# Side-chain changes in an antibody Fv against a FeoA-like protein from Thermoprotei

The surface covered by the binder combines an arginine-rich helix, neighbouring strands and loops, and a short stretch of a second helix. It belongs to the target, a ferrous iron transporter FeoA-like domain-containing protein from Thermoprotei. The binder is an antibody Fv with a heavy and a light chain. All structures and binding effects described here are computed, and none has been measured in a laboratory.

Target sequence: MRHEKREVRLSDVEEGRIYRIVRIEGTRMVRRRILDLGLLPGLKIKVVRRAPLKDPIEVVAKGNPISIRRAEASYVVLEEVEE

Starting design: VH: EVKLEESGGGLVQPGGSMKLSCAASGFTFSKHSMDWVRQSPEKGLEWVAEINSKKDNYAIHYAESVKGRFTVSRDDSKSSVYLQMNSLRAEDTGIYYCSGRQLEYWGQGTLVTVSA VL: QVVLTQSPGIMSASPGEKVTITCSASSSVLQIYWFQQKPGTSPKLWIYSTNLLKSGVPARFRGSGSGTSYSLTISRMEAEDAATYYCQQNFDFPATFGGGTKLEIK

This is the structural model for those sequences.
Amino acid sequence: MRHEKREVRLSDVEEGRIYRIVRIEGTRMVRRRILDLGLLPGLKIKVVRRAPLKDPIEVVAKGNPISIRRAEASYVVLEEVEE
Amino acid sequence: EVKLEESGGGLVQPGGSMKLSCAASGFTFSKHSMDWVRQSPEKGLEWVAEINSKKDNYAIHYAESVKGRFTVSRDDSKSSVYLQMNSLRAEDTGIYYCSGRQLEYWGQGTLVTVSA
Amino acid sequence: QVVLTQSPGIMSASPGEKVTITCSASSSVLQIYWFQQKPGTSPKLWIYSTNLLKSGVPARFRGSGSGTSYSLTISRMEAEDAATYYCQQNFDFPATFGGGTKLEIK
């Protein structure tokens, strides 16, 4: 698989596409906060809303809405789900 | 292919100093945190230090056992991370690994022996 | 700091046998990582985020667990699986490793 060419950060994705979390970067504190939101590697997510000024970003994961600040979303690495 | 190559290990007397270097290639070094991890028969694997990327303001953390004696640094222009070790003790003896991207990448290690 | 206790410390398994290695944390952690190490080599990340196999890791490996109790399972032991396995947590400061489980082939 060619993961590197399809990797994108949650801070940069458009509404409506389904992605899979590949990894979460950042310091231990940042990673812990993101994991505590319910965002885990392997999980499929969909961006459902982006605020006009970039914050927050809303995603759905396993049917649950999760709101994440853009700065923290920049640490969430995704791959697009292929059909 | 990701490569991490440690150097600078060897024999040193207690109280001495030594500087380890790690040269990285095969990934975007400047975007990722780097760690030092050591291994000995007595203590197993022990995390030593981390230095974060520029995005995280190069934040540095040390294991309590080395704080005040060891200094980690990086040079993104050389894709290199360093560990300055001062006031070395016998319990610092071990194989020192450079590791990157949250312990995903590992070098082959360099042996540090602290003995009179 | 979080102490990771692995069990057993050493074990042997015949080819085809199911192997289970456990990792117990002194307090709840969010995820466990597993590393494989063969003599004369550095540790290799084997399983990340509790249950995700690194690329190139055979499908016979499985990671599982939550809270304080985690395990690595090999559904059918192969000779190449003989190694020392370490669990690791890296979300509560400081990062800590288990003491290792040496797995030998009979």

Numbering is sequential along each chain rather than by an antibody scheme. Binder residues are labelled heavy or light.

In the starting model, heavy E50 forms a salt bridge with target R28, and light D92 forms one with target R32. Light L30, Q31 and F91 lie against target L35, while heavy K55 and D56 hydrogen-bond to target S74 and Y75, respectively. Each mutant is compared with the reference, meaning the best design so far, initially the starting design.

## Mutant 1: light F93→D

A change is made to the binder: light F93→D, in CDR-L3. The predicted outcome is an improvement in binding.

The phenylalanine only grazes target R28, whereas the aspartate forms a salt bridge with it. A carboxylate probably suits this positively charged spot better than an aromatic ring that makes little contact. Elsewhere, heavy E50 gains a salt bridge with target R31, heavy N52 settles against target T27, and light S49 hydrogen-bonds to the backbone of target P41. This mutant becomes the reference.

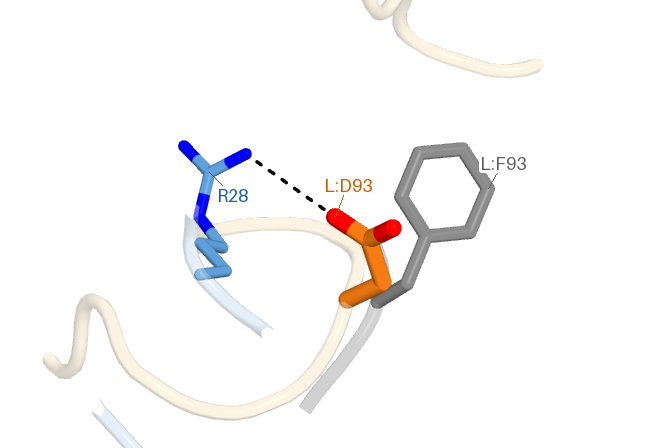
Light F93→D beside target R28, with the old side chain in gray, the new one in orange and the target's residues in blue. In every panel, a dashed line is a polar contact in that particular model; some don't hold up in repeat predictions, and the text doesn't count them.

## Mutant 2: light D93→I

Placed in the reference, light D93→I seems to be of little consequence for predicted binding.

Isoleucine gives up the salt bridge and rests against target R28 instead. Heavy D35 now pairs with that arginine and the backbone of light N90 hydrogen-bonds to it, while heavy E50 loses its bridge to target R31. The new partners of target R28 may make up for the missing aspartate. The reference keeps light D93.

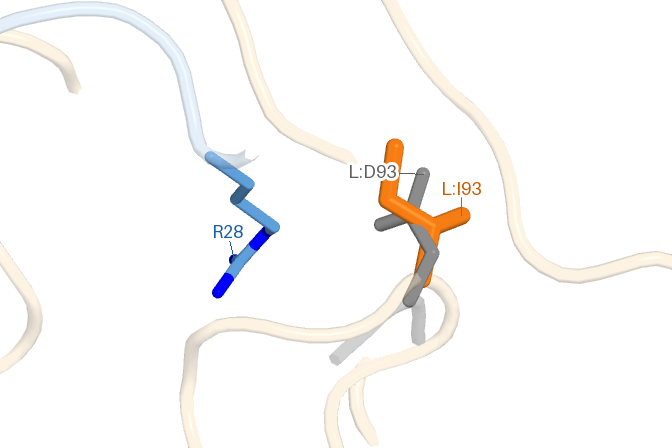
Light D93→I with target R28.

## Mutant 3: light F91→D

In the light F91→D variant, the binder's hold on the target is computed to be stronger.

This CDR-L3 phenylalanine lies against target R31 and L35. Aspartate retains only the contact with target L35, and heavy E50 loses its salt bridge with target R31. A negative charge near the arginine-rich helix could help, but it forms no salt bridge, and the contacts do not explain the gain. The new reference carries both light D91 and light D93.

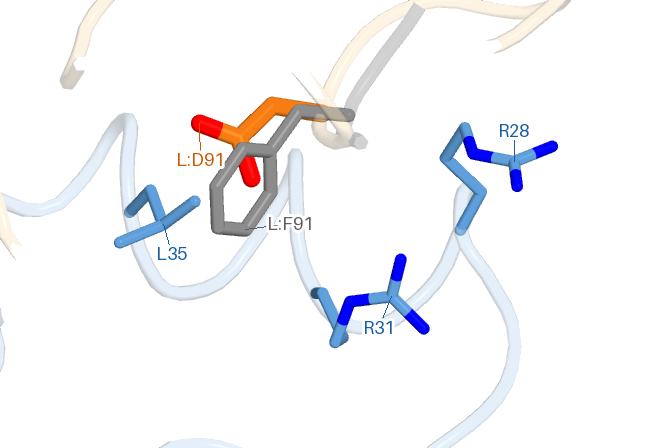
Light F91→D with target R28, R31 and L35.

## Mutant 4: heavy R101→V

With heavy R101→V in place, the binder is expected to bind the target less well.

Heavy R101, in CDR-H3, lies against target R23 despite their like charges. Valine removes the repulsion but hardly reaches that residue. Light D91 also loses contact with target L35, although heavy E50 regains its bridge to target R31. Arginines can stack against each other, and the contact here may be worth more than its electrostatic cost. The change is not kept.

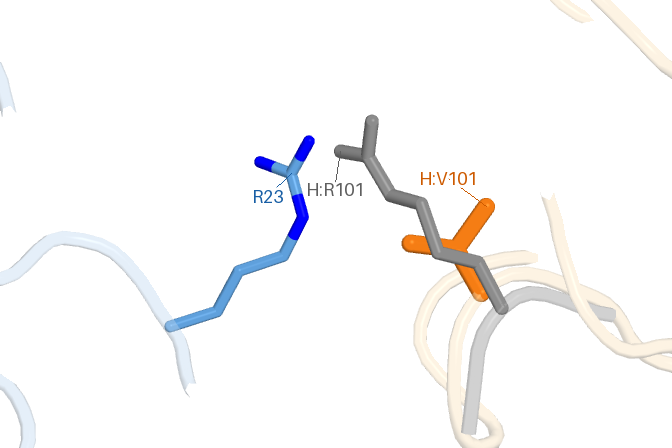
Heavy R101→V with target R23.

## Mutant 5: light D93→Q

If the reference is edited by light D93→Q, it is predicted to bind about as strongly.

Neutral glutamine replaces the salt bridge to target R28 with a hydrogen bond and close packing. As in the isoleucine mutant, heavy D35 takes up a salt bridge with this arginine. Both results suggest that light position 93 need not supply the charge when another acid can. The reference is unchanged.

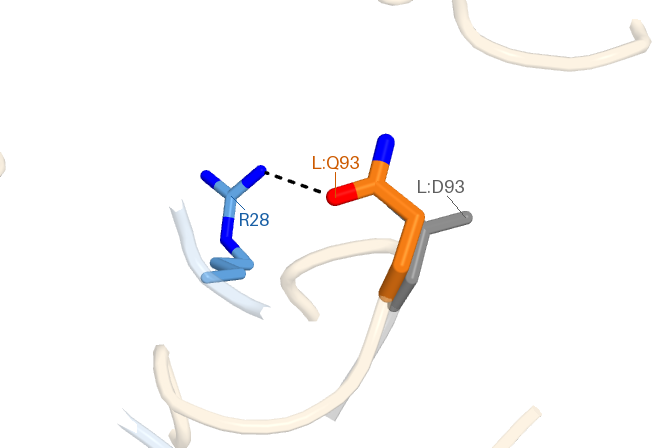
Light D93→Q with target R28.

## Mutant 6: light D91→N

The next change is light D91→N, and the computed outcome is a large decline in binding.

Asparagine is close to aspartate in size but uncharged. It loses the contact with target L35 and instead makes a backbone hydrogen bond to target R32. The backbone of light N90 no longer bonds to target R31, which pairs with heavy E50. Lost charge and a shift in how CDR-L3 sits may both contribute, though the contacts hardly account for so large a drop. Light D91 stays.

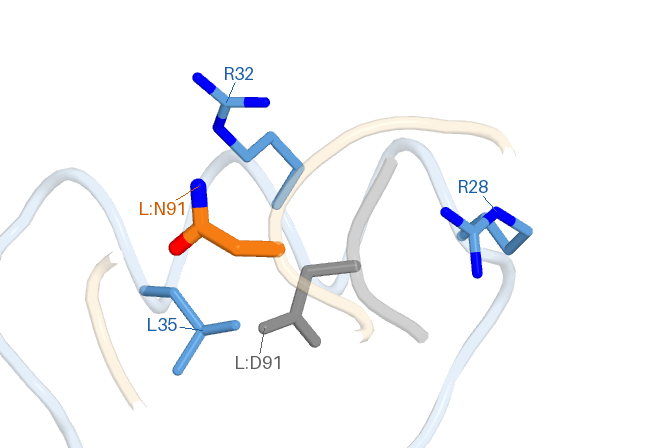
Light D91→N with target R28, R32 and L35.

## Mutant 7: heavy E50→L

In the model, heavy E50→L appears unfavorable to binding when introduced into the reference.

The CDR-H2 glutamate forms a salt bridge with target R28, whereas leucine makes only marginal contact. Light Q31 gains a contact with target L35, which apparently does not compensate. Target R28 seems to benefit from an acid at this position even with light D93 present. The glutamate is retained.

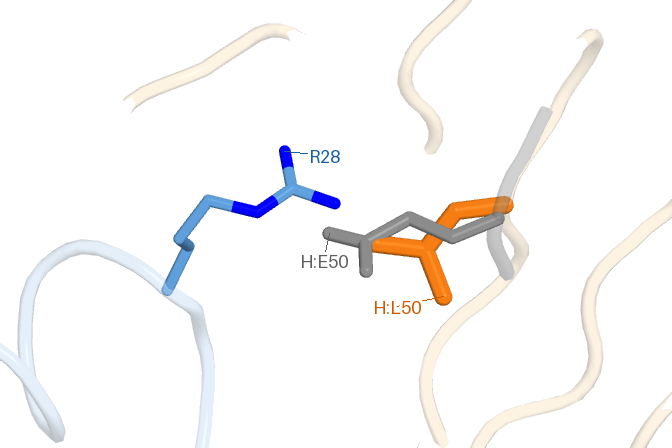
Heavy E50→L with target R28.

## Mutant 8: heavy Q102→A

The heavy Q102→A variant has a weaker predicted hold on the target.

This CDR-H3 glutamine hydrogen-bonds to the backbone of target I24 and lies against target R31, linking a strand to the helix. Alanine has neither the reach nor the amide group, and makes no lasting contact. With no other contacts changing, the loss of these interactions is the likely cause. The reference keeps heavy Q102.

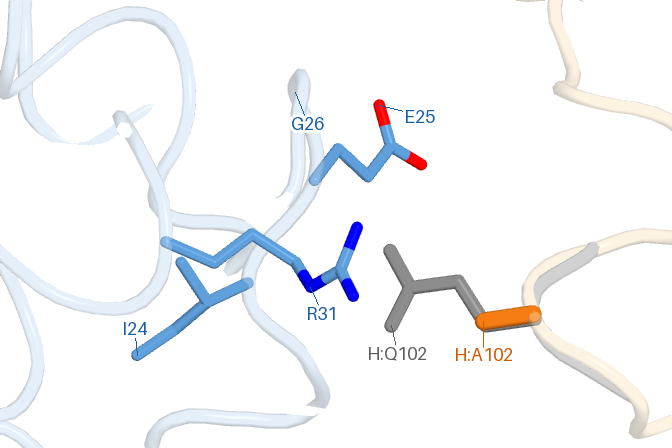
Heavy Q102→A with target I24, E25, G26 and R31.

## Mutant 9: heavy R101→P

With heavy R101→P, the model suggests that the binder engages the target less well.

The arginine's contact with target R23 disappears, and proline finds no stable partner. Light D91 again parts from target L35. Proline may constrain CDR-H3, but valine also fares worse, so insufficient reach is the simpler inference. The change is discarded.

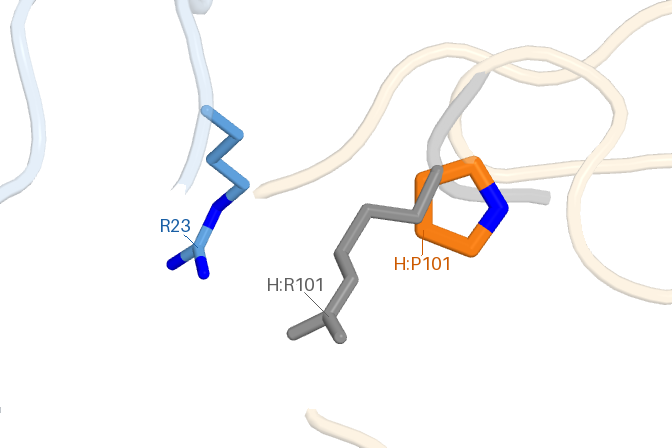
Heavy R101→P with target R23.

## Mutant 10: light L52→V

Edited by light L52→V, the binder is expected to bind less strongly.

In the reference, this CDR-L2 leucine only brushes target P41 and G42, and valine does the same. The one other difference is a salt bridge gained between heavy E50 and target R31, so the contacts leave the decline unexplained. The shorter, β-branched side chain might support the binder's own loop less well. Light L52 is kept.

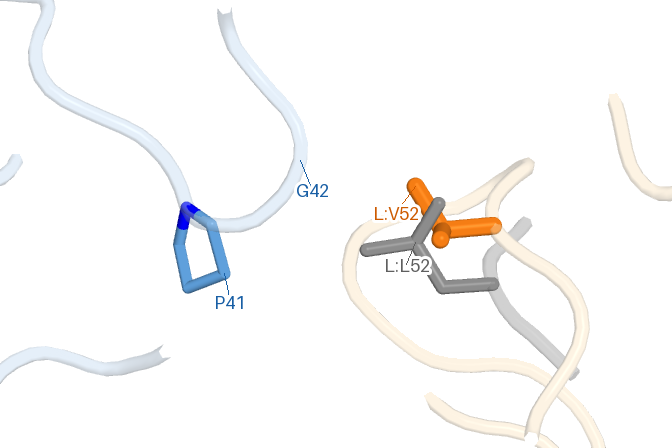
Light L52→V with target P41 and G42.

## Mutant 11: light L30→Y

Light L30→Y is introduced in CDR-L1, with essentially no change in predicted binding.

Leucine lies against target L35 and D36. Tyrosine keeps these contacts, extends to target R32 and hydrogen-bonds to target D36, while light Q31 reaches target L40. The site accommodates a larger ring, but the added contacts bring no clear benefit, perhaps because the polar groups must shed water to make them. The reference keeps the leucine.

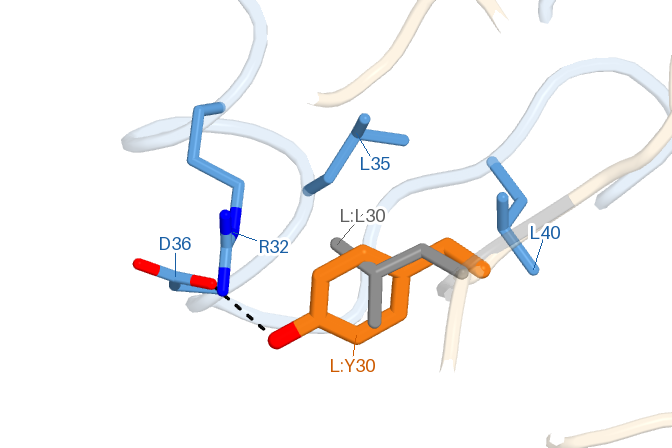
Light L30→Y with target R32, L35, D36 and L40.

## Mutant 12: light D91→L

In the reference background, light D91→L seems roughly neutral for computed binding.

Leucine keeps the aspartate's contact with target L35 and adds one with target R31. Heavy Q102 gains a hydrogen bond to target R31, and light S49 loses its bond to the backbone of target P41. A negative charge is therefore not required here, and nonpolar packing may substitute for it. Packing alone cannot explain the series, however, since phenylalanine touches the same residues and fares worse than aspartate. Light D91 remains.

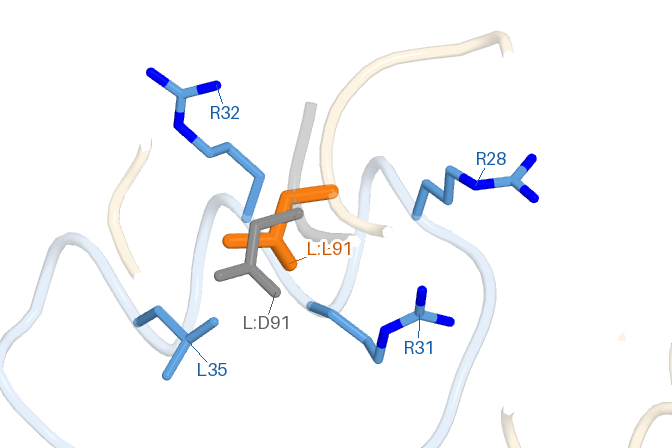
Light D91→L with target R28, R31, R32 and L35.

## Mutant 13: light D92→L

In the light D92→L variant, the modelled hold on the target is about the same.

The CDR-L3 aspartate forms a salt bridge with target R32, whereas leucine only skims target R28 and R32. Light D91 also loses its contact with target L35. The contacts do not show why these losses are tolerated, although a salt bridge can contribute little when water competes for both partners. The reference is retained.

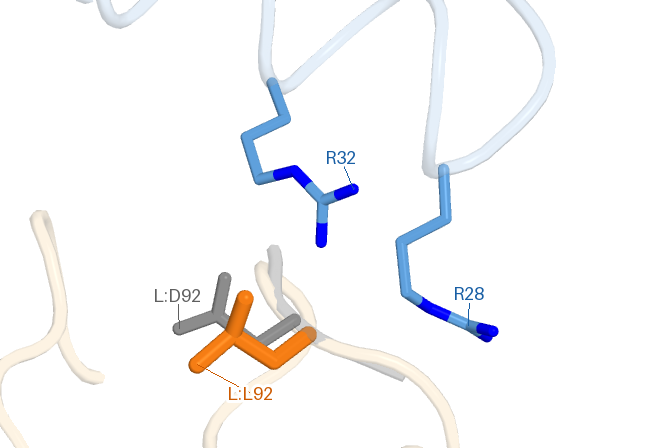
Light D92→L with target R28 and R32.

## Mutant 14: light L52→A

With light L52→A in place, predicted binding is worse.

Of the leucine's faint contacts with target P41 and G42, alanine keeps only the latter. Farther away, light L30 leaves target D36, light D91 leaves target L35, and light N90 loses its backbone bond to target R31. Heavy W47 and H61 move against target R28, and heavy E50 pairs with target R31. Together with the valine result, this suggests that leucine helps indirectly, perhaps by positioning the light chain. The change is not kept.

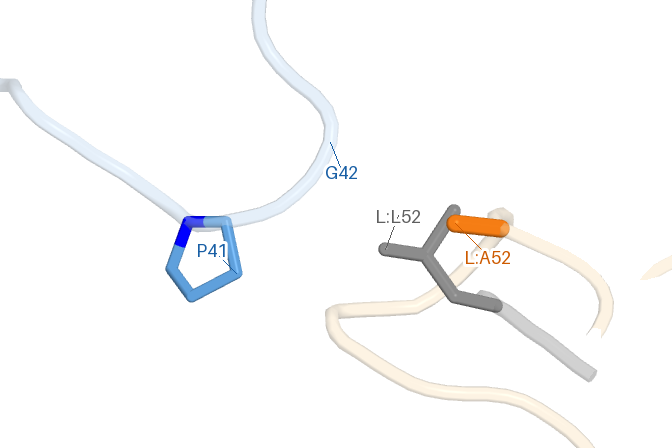
Light L52→A with target P41 and G42.

## Mutant 15: heavy R101→A

If heavy R101→A is applied, the binder is computed to bind less strongly.

Alanine loses the arginine's packing against target R23 and makes no persistent contact of its own. Nothing else changes at the interface, which supports the inference from valine and proline that reaching target R23 matters more than removing the like charge. Heavy R101 stays.

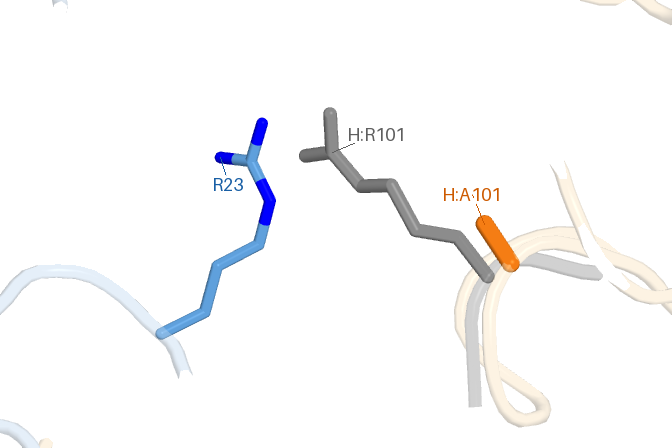
Heavy R101→A with target R23.

## The final design

The best design is mutant 3, which carries light F91→D and F93→D. It is predicted to bind far better than the starting design, and its interface is modelled with confidence.

Final design: VH: EVKLEESGGGLVQPGGSMKLSCAASGFTFSKHSMDWVRQSPEKGLEWVAEINSKKDNYAIHYAESVKGRFTVSRDDSKSSVYLQMNSLRAEDTGIYYCSGRQLEYWGQGTLVTVSA VL: QVVLTQSPGIMSASPGEKVTITCSASSSVLQIYWFQQKPGTSPKLWIYSTNLLKSGVPARFRGSGSGTSYSLTISRMEAEDAATYYCQQNDDDPATFGGGTKLEIK

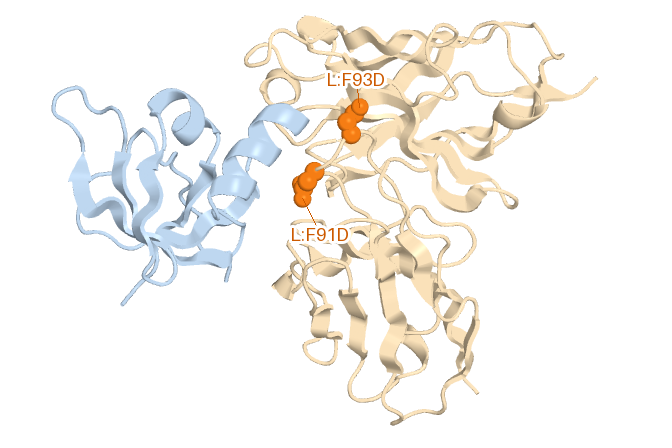
The whole final complex, with the target in pale blue, the binder in pale orange and the side chains that differ from the start as orange spheres.

## What the predictions favor against this target

The predictions favor acidic partners for target R28, supplied by heavy E50 and light D93 and supported by hydrogen bonds from light N90. Leucine at heavy 50 is unfavorable, while light 93 accepts isoleucine or glutamine about as well as aspartate. At light 91, beside target L35, aspartate or leucine is preferred, and asparagine is especially to be avoided. The starting phenylalanines at light 91 and 93 both fare worse than aspartate.

In CDR-H3, the predictions favor long side chains: heavy R101 against target R23, and heavy Q102 reaching target I24 and R31. Every shorter replacement tried there lowers predicted binding, as does shortening light L52 near target P41 and G42. Light 30 accepts leucine or tyrosine, and light 92 aspartate or leucine. Heavy K55 and D56 contact target S74 and Y75 but are untested.

Contacts alone are an unreliable guide on this surface. Removing a like-charge pair can lower predicted binding, and the salt bridge between heavy E50 and target R31 appears in both better and worse mutants.